Target, a bacterial cupin domain protein: MNTNVLKDIPYADDKMGKRKVVDTDDILIMQIALKPGQAVPDHNANSNVHLLIIEGTITANLDGTENTLEKGSLTPVAYKTPMQIKNKTDTPATFLVLKTPNPAKMS

Starting antibody Fv, numbered sequentially along each chain: VH: EVQLVQSGAEVKKPGSSVKVSCKASGGTFSFMTISWVRQAPGQGLEWMGVIILFQDYPDYAQKFQGRVTITADESTSTAYMELSSLRSEDTAVYYCARVEIHGGNVWIDYWGQGTLVTVSS VL: NFMLTQPHSVSESPGKTVTISCTRSSGSITSRSVQWYQQRPGSAPTTVIYRNNNRPSGVPDRFSGSIDSSSNSASLTISGLKTEDEADYYCQSNEYGTNALVFGGGTKLTVL

Predicted structure:
Amino acid sequence: MNTNVLKDIPYADDKMGKRKVVDTDDILIMQIALKPGQAVPDHNANSNVHLLIIEGTITANLDGTENTLEKGSLTPVAYKTPMQIKNKTDTPATFLVLKTPNPAKMS
Amino acid sequence: EVQLVQSGAEVKKPGSSVKVSCKASGGTFSFMTISWVRQAPGQGLEWMGVIILFQDYPDYAQKFQGRVTITADESTSTAYMELSSLRSEDTAVYYCARVEIHGGNVWIDYWGQGTLVTVSS
Amino acid sequence: NFMLTQPHSVSESPGKTVTISCTRSSGSITSRSVQWYQQRPGSAPTTVIYRNNNRPSGVPDRFSGSIDSSSNSASLTISGLKTEDEADYYCQSNEYGTNALVFGGGTKLTVL
């Protein structure tokens, strides 16, 4: 089954939106959808991550370094990096979180 | 005002499994991070694992890897901890706890009341 | 990984001040924040200090936390000691990049 990440984007009114796109041993792909002002809860990367911005712009603080990530950017985030991700803009944003390997295999 | 209410005490035989529930109220469950901590009689606190609700996979302490499963049901705002292949040394009070994470720092702000699990033959 | 070491027990008289230490075995105590939990007999723990020196709502200001980087330790200080402060106290931190909680062994506070 394929998923079109540009269709039915899981924006939510009262919280960040998310959906699982791929879930295999080798890779976990999550799609995150943030309306203006929404954020991903603070956490440490639980695998080696790449952030791929599909639409809009997000601000990612990666271990204290703030990054503005625009549409089309692909940003590596090493395992264990503290992450703070927020949509500080007035337009919606959606991005993919590519985790290799699947976090279940990182232990 | 987050509240965590756990299921009642259980008596189990060695080799069986136990599943403890933890119902959360007073916050947005899908944004919560829930840790499980146990305390054997007369002993200190021991971390078992954590589920970050917006992530799909929990993290487990090495000691419990392969025996513990932490899950959640967003429709009921309830987290679960299941411990399999029980032994007498698994007799303990099991706590769920809501965890805050900020800048990589991790701490507990709300504790469940605890669930006594007794493993005896 | 690291350990947090606490004295097994401490005692002090009502009205006095007690300090409970929490020493980190490897890596810096300042790498991640230190928390303190109070557990009265027969009860669940409650949080009395988080992020080194912050008190949750409802925790009296006679509870305070501090960090000493030269001894690689944290301390919980309870002034104006009351009999209701008799409890077990646990420090806690986490290792860089993990969500795993590391607890100290606990300290039994007796108020005589």

All structures and binding outcomes described here are computed predictions, and none comes from an experiment.

## Mutant 1: heavy 101

With asparagine in place of heavy Ile101, in CDR-H3, the antibody ranks far higher, and this mutant becomes the working design. Isoleucine lies against target Asp42 and His43, whereas asparagine keeps only Asp42. Nearby, the backbone of heavy Gly103 takes over from heavy His102 in hydrogen bonding to Asp42, and light Asn99 loses its bond to target Asn44. A compact, neutral amide probably suits this acidic loop better than a branched hydrocarbon does.

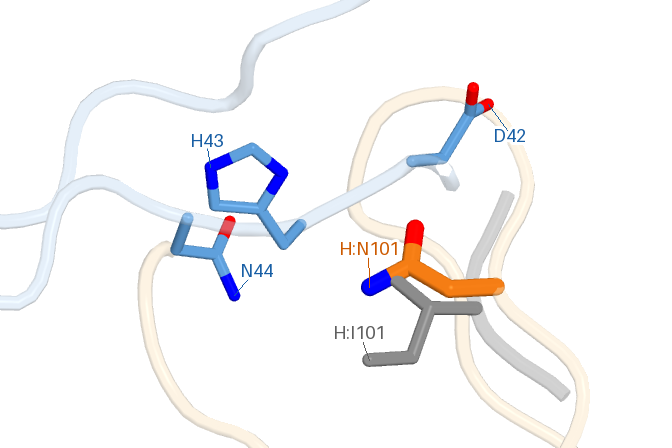
Asparagine (orange) in place of heavy Ile101 (gray), with target Asp42, His43 and Asn44 (blue). Throughout, dashed lines are the polar contacts of just the one model drawn; a bond that most other predictions lack is treated as absent in the text.

## Mutant 2: heavy 56 and light 97

Glutamine in place of heavy Asp56 (CDR-H2) and asparagine in place of light Gly97 (CDR-L3) rank far lower than the working design. The aspartate only grazes target Lys18 and Lys20, as the glycine does target Asn44 and Lys80. The mutant cannot be placed reliably on the target, so there are no new contacts to interpret, and neither mutation can be singled out.

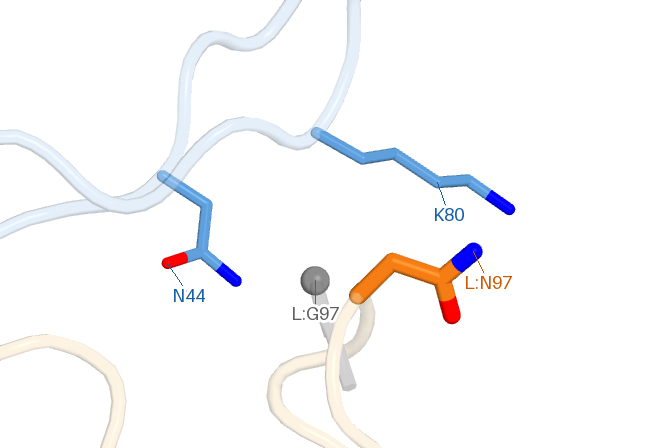
Asparagine in place of light Gly97, with target Asn44 and Lys80.

## Mutant 3: heavy 31 and 55

The modelled interaction gets stronger with leucine in place of both heavy Phe31 (CDR-H1) and heavy Gln55 (CDR-H2), and both are carried forward. Phe31 covers target Lys15, Met16 and Pro41, while the smaller leucine reaches only Pro41. At heavy 55, glancing contacts give way to packing against target His43. That nonpolar contact may outweigh what is lost at heavy 31, but the two contributions cannot be separated.

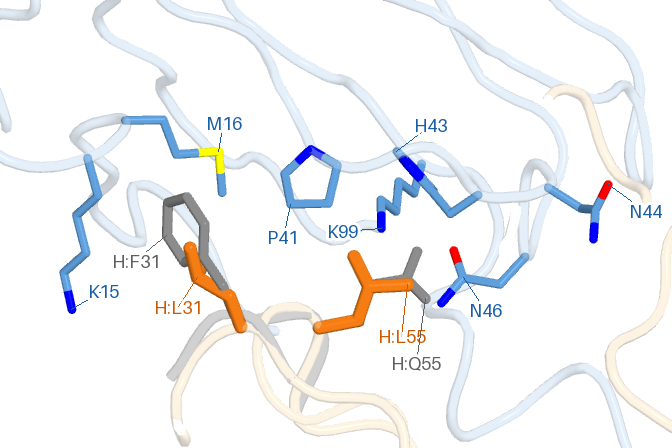
Leucines in place of heavy Phe31 and Gln55, near target Lys15, Met16, Pro41 and His43.

## Mutant 4: heavy 103 and light 96

Arginine in place of both heavy Gly103 (CDR-H3) and light Tyr96 (CDR-L3) is predicted to be deleterious. Heavy Arg103 keeps the backbone bond to target Asp42 and reaches target Gln84. Light Tyr96 hydrogen bonds to target Asp63 and rests against Asp63, Lys80 and Pro82; arginine exchanges all this for a salt bridge to Asp63. Elsewhere, heavy Asp56 gains contacts, including a salt bridge to target Lys99, and heavy Tyr57 leaves target Pro103. The new charge pairs may not repay the lost ring packing, though either arginine could be responsible.

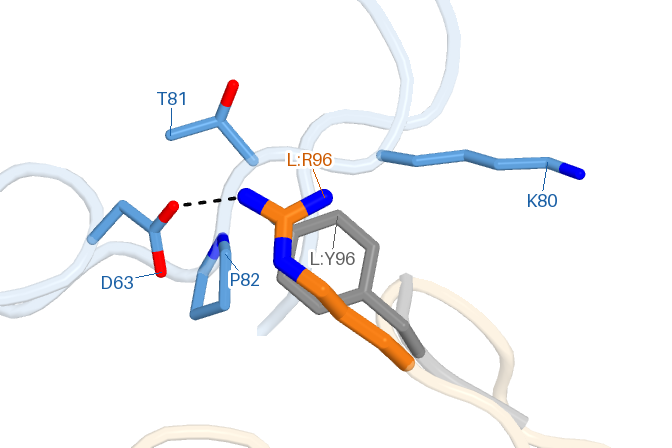
Arginine in place of light Tyr96, with target Asp63, Lys80 and Pro82.

## Mutant 5: heavy 57

Phenylalanine in place of heavy Tyr57, in CDR-H2, ranks higher and joins the working design. Both rings sit against target Asn46 and the helical Pro103, so the contacts do not explain the gain. Perhaps the tyrosine hydroxyl gives up water without finding a partner on the target.

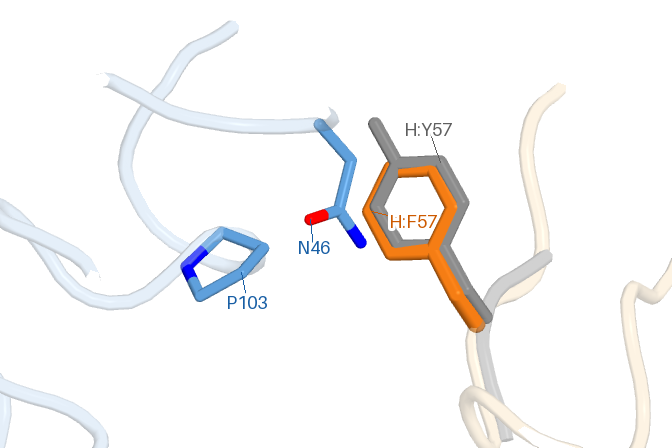
Phenylalanine in place of heavy Tyr57, with target Asn46 and Pro103.

## Mutant 6: heavy 53 and 104

Tryptophan in place of heavy Leu53 (CDR-H2) and methionine in place of heavy Gly104 (CDR-H3) make the modelled interaction much weaker. Both original residues hardly meet the target. Trp53 forms a backbone hydrogen bond to target Lys18, and Met104 leans on target Pro82. Further contacts appear elsewhere, although heavy Phe57 loses target Asn46. These mostly added contacts leave the drop unexplained; extra bulk at either site may strain the loops.

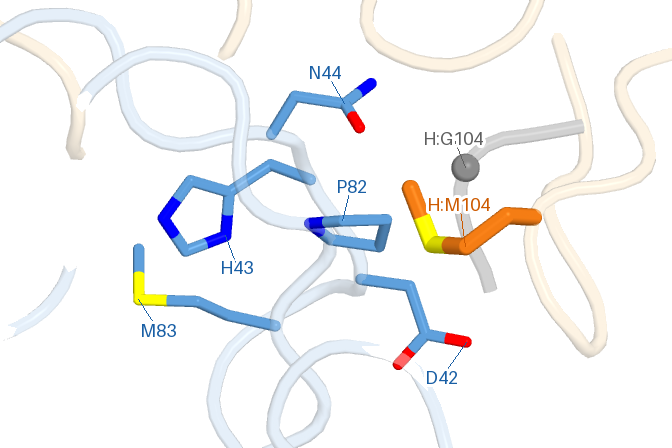
Methionine in place of heavy Gly104, near target Asn44 and Pro82.

## Mutant 7: heavy 28 and light 97

A mutant with valine in place of heavy Thr28 (CDR-H1) and phenylalanine in place of light Gly97 ranks far lower. Heavy 28 merely brushes target Lys15 either way. Light Phe97 gains a backbone hydrogen bond to target Asn44 and packs against Lys80 and Pro82, while light Tyr96 loses Pro82. The new ring may displace its neighbour, although this pair alone cannot establish that.

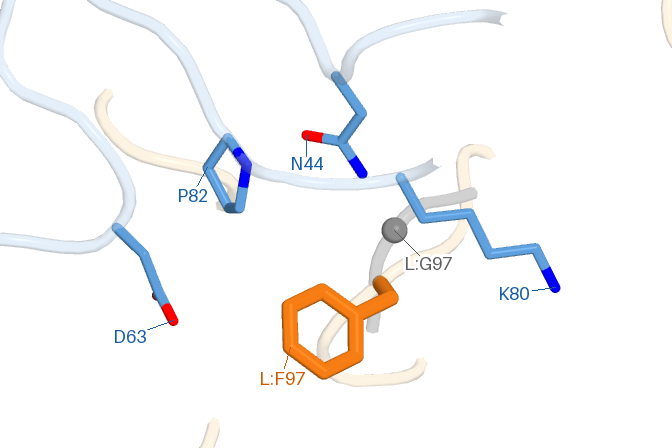
Phenylalanine in place of light Gly97, with target Asn44, Lys80 and Pro82.

## Mutant 8: heavy 57

Glutamine in place of heavy Phe57 weakens the modelled interaction. It stays against target Asn46 and adds a hydrogen bond there, but gives up target Pro103. Aromatic rings pack well against proline, and that contact seems to be worth more than the new bond.

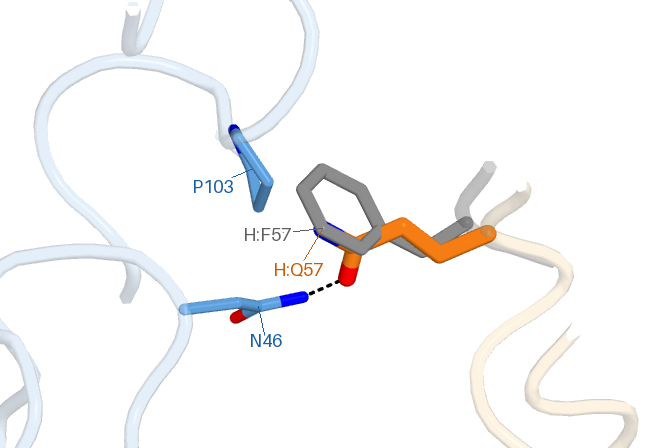
Glutamine in place of heavy Phe57, with target Asn46 and Pro103.

## Mutant 9: light 97

On its own, glutamine in place of light Gly97 is predicted to be strongly deleterious. Like phenylalanine, it makes a backbone bond to target Asn44 and lies against Lys80 and Pro82. Light Tyr96 meanwhile loses its packing with target Asp63 and Pro82. Glycine probably leaves room for the tyrosine or permits a loop shape that other residues resist, which would also fit mutants 2 and 7.

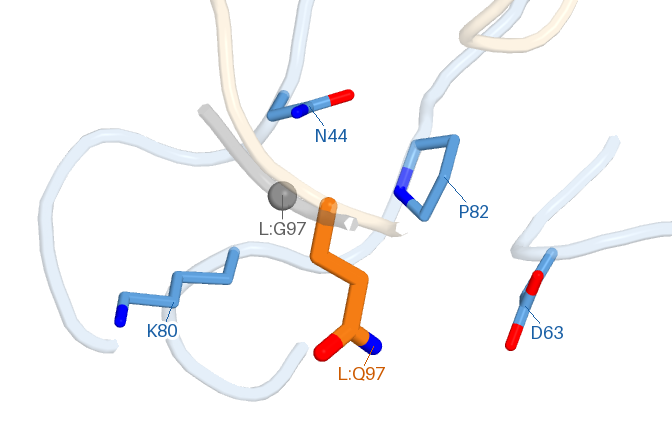
Glutamine in place of light Gly97, with target Asn44, Asp63, Lys80 and Pro82.

## Mutant 10: heavy 54 and light 97

With methionine in place of heavy Phe54 (CDR-H2) and serine in place of light Gly97, the design ranks far lower. Phe54 normally nestles against target Met16, Pro41 and His43, with a backbone hydrogen bond to Lys18. No dependable arrangement emerges for the mutant complex. Losing the ring, the glycine or both could account for the result.

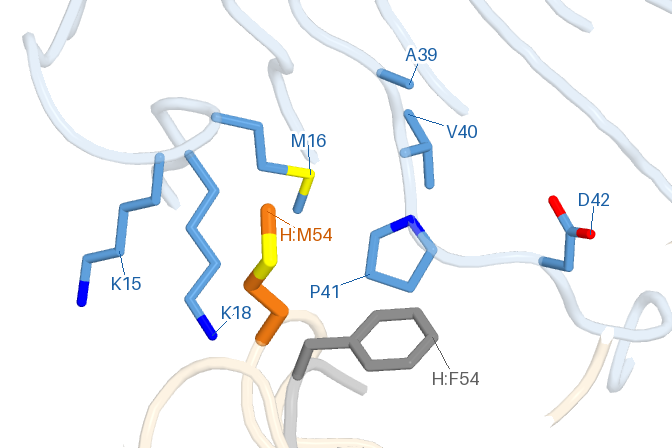
Methionine in place of heavy Phe54, near target Met16, Lys18 and Pro41.

## Mutant 11: heavy 28

Valine in place of heavy Thr28, now alone, is predicted to be neutral, and the working design keeps threonine. These similarly shaped residues both just skim target Lys15. This points to light Phe97 as the source of the large drop in mutant 7.

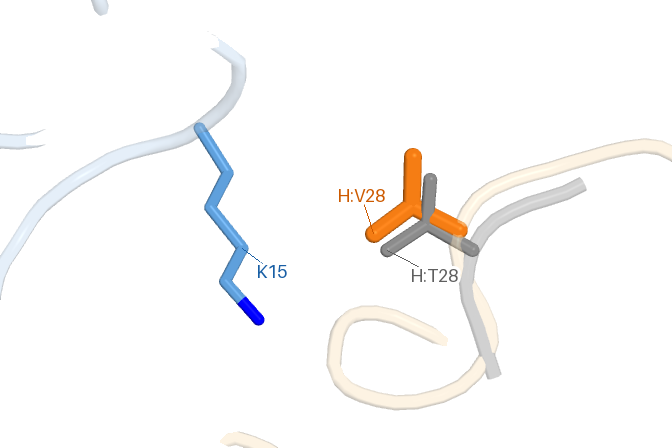
Valine in place of heavy Thr28, with target Lys15.

## Mutant 12: heavy 54

Leucine in place of heavy Phe54 ranks lower. It preserves the packing with target Met16, Pro41 and His43 and the backbone bond to Lys18. Around it, heavy Leu31 gains target Met16, and target Asn46 passes from heavy Phe57 to heavy Leu55. The contacts give no clear cause, but a broad, flat ring may fill this patch better.

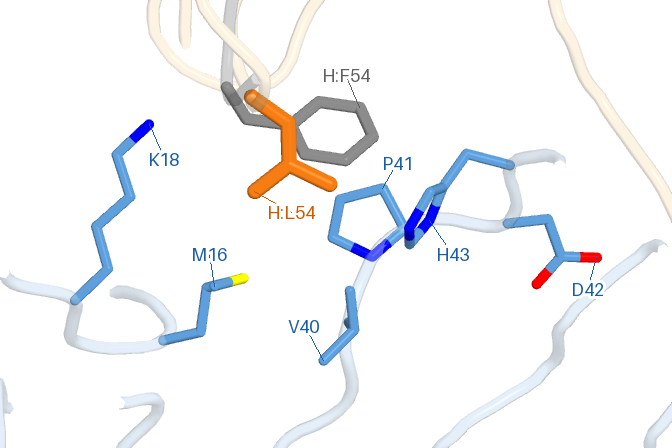
Leucine in place of heavy Phe54, near target Met16, Lys18, Pro41 and His43.

## Mutant 13: heavy 30 and 57

Glycine in place of heavy Ser30 (CDR-H1), together with tyrosine in place of heavy Phe57, gives a weaker modelled interaction. Glycine loses the serine's hydrogen bond to target Lys15, while tyrosine keeps the contacts with target Asn46 and Pro103. Since tyrosine reverses the favourable mutation of mutant 5, it may be enough to explain the decline.

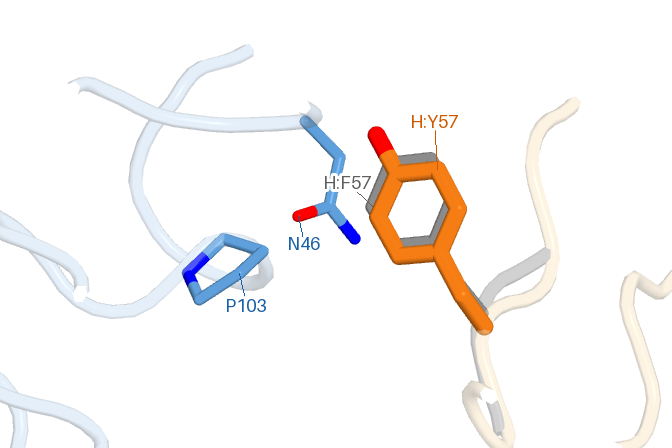
Tyrosine in place of heavy Phe57, with target Asn46 and Pro103.

## Mutant 14: heavy 101 and light 96

Aspartate in place of heavy Asn101 and asparagine in place of light Tyr96 are together predicted to be highly deleterious. Asp101 still touches target Asp42, bringing like charges close. Asn96 loses the tyrosine's hold on target Asp63 and Pro82 and scarcely reaches Lys80. Repulsion and lost contacts are both plausible costs, in unknown proportion.

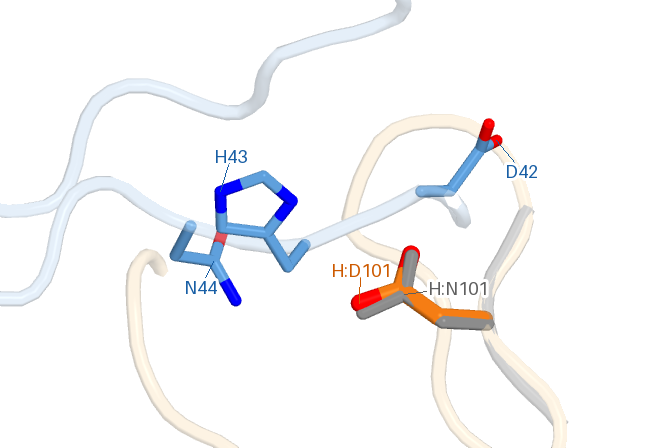
Aspartate in place of heavy Asn101, with target Asp42, His43 and Asn44.

## Mutant 15: heavy 30 and light 52

Combining glycine in place of heavy Ser30 with aspartate in place of light Asn52 (CDR-L2) leaves the ranking about the same, and neither is kept. Light 52 has no lasting contact with the target in either form. The bond from heavy Ser30 to target Lys15 disappears again, so it appears dispensable unless the mutations offset each other.

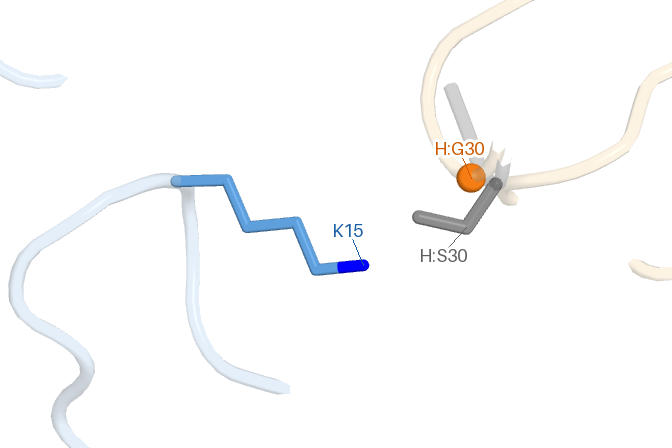
Glycine in place of heavy Ser30, with target Lys15.

## Mutant 16: heavy 55

With tyrosine in place of heavy Leu55, the modelled interaction gets much weaker. Leucine simply rests on target His43. Tyrosine also hydrogen bonds to it and reaches target Lys99, while heavy Phe54 gains target Val40. These gains do not explain the loss; the larger, more polar side chain may be costly to bury against these strands.

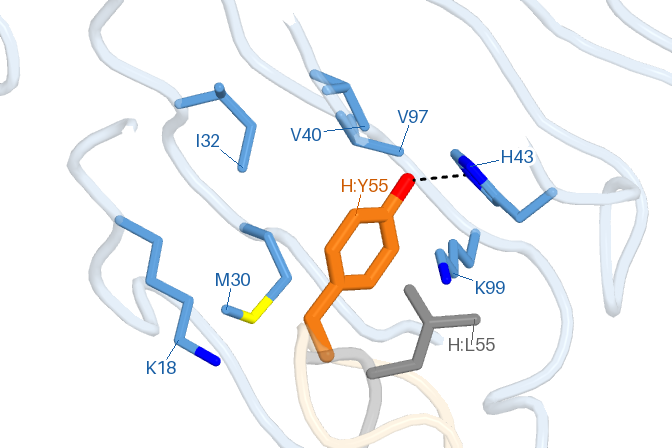
Tyrosine in place of heavy Leu55, near target Val40, His43 and Lys99.

## Mutant 17: heavy 101

Arginine in place of heavy Asn101 ranks lower. Like asparagine it lies against target Asp42, but forms no salt bridge despite the opposite charge. Other contacts shift, with heavy Phe54 trading target Met16 for Val40. The long side chain may disturb the fit without any electrostatic reward.

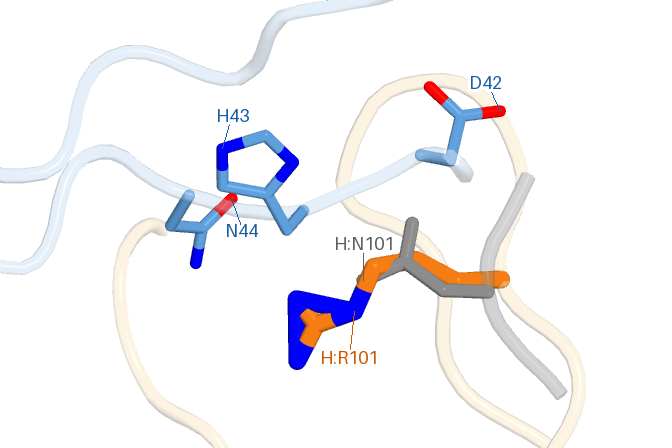
Arginine in place of heavy Asn101, with target Asp42, His43 and Asn44.

## The final design and what the target favours

The best design overall is mutant 5, which ranks far higher than the start and has a confidently predicted interface. It carries heavy Leu31, Leu55, Phe57 and Asn101, with the light chain unchanged.

Final sequence: VH: EVQLVQSGAEVKKPGSSVKVSCKASGGTFSLMTISWVRQAPGQGLEWMGVIILFLDFPDYAQKFQGRVTITADESTSTAYMELSSLRSEDTAVYYCARVENHGGNVWIDYWGQGTLVTVSS VL: NFMLTQPHSVSESPGKTVTISCTRSSGSITSRSVQWYQQRPGSAPTTVIYRNNNRPSGVPDRFSGSIDSSSNSASLTISGLKTEDEADYYCQSNEYGTNALVFGGGTKLTVL

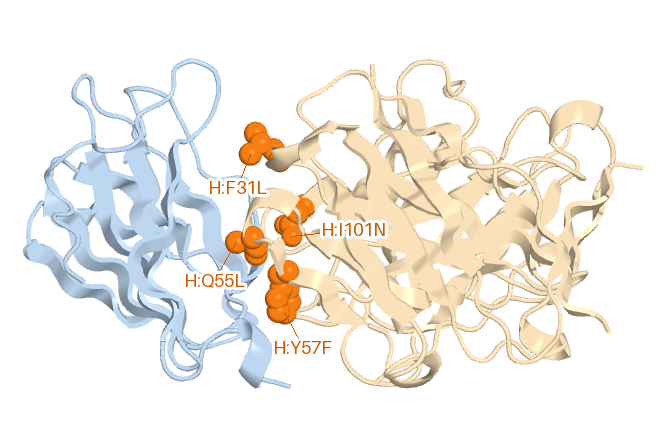
The final complex, with the target pale blue, the antibody pale orange and side chains that differ from the start as orange spheres.

The predictions favour an interface carried by aromatic and nonpolar packing. In CDR-H2, they prefer phenylalanine at heavy 54 against target Met16, Pro41 and His43, leucine at heavy 55 against His43, and phenylalanine at heavy 57 against target Asn46 and Pro103. Heavy Leu31 adds contact with target Pro41, though its separate value is untested. Beside target Asp42, they favour a small, neutral, polar residue at heavy 101, accompanied by the backbone bond from heavy Gly103. In the light chain, they favour glycine at 97 and, on less direct evidence, tyrosine at 96 against target Asp63 and Pro82. Heavy 28, heavy 30 and light 52 appear tolerant of the mutations tried.

The predictions argue against a side chain at light 97, charge at heavy 101, tyrosine at heavy 55, polar groups at heavy 57, and enlarging heavy 53 and 104 together. On this surface, an added hydrogen bond or salt bridge is not expected to make up for disturbed packing.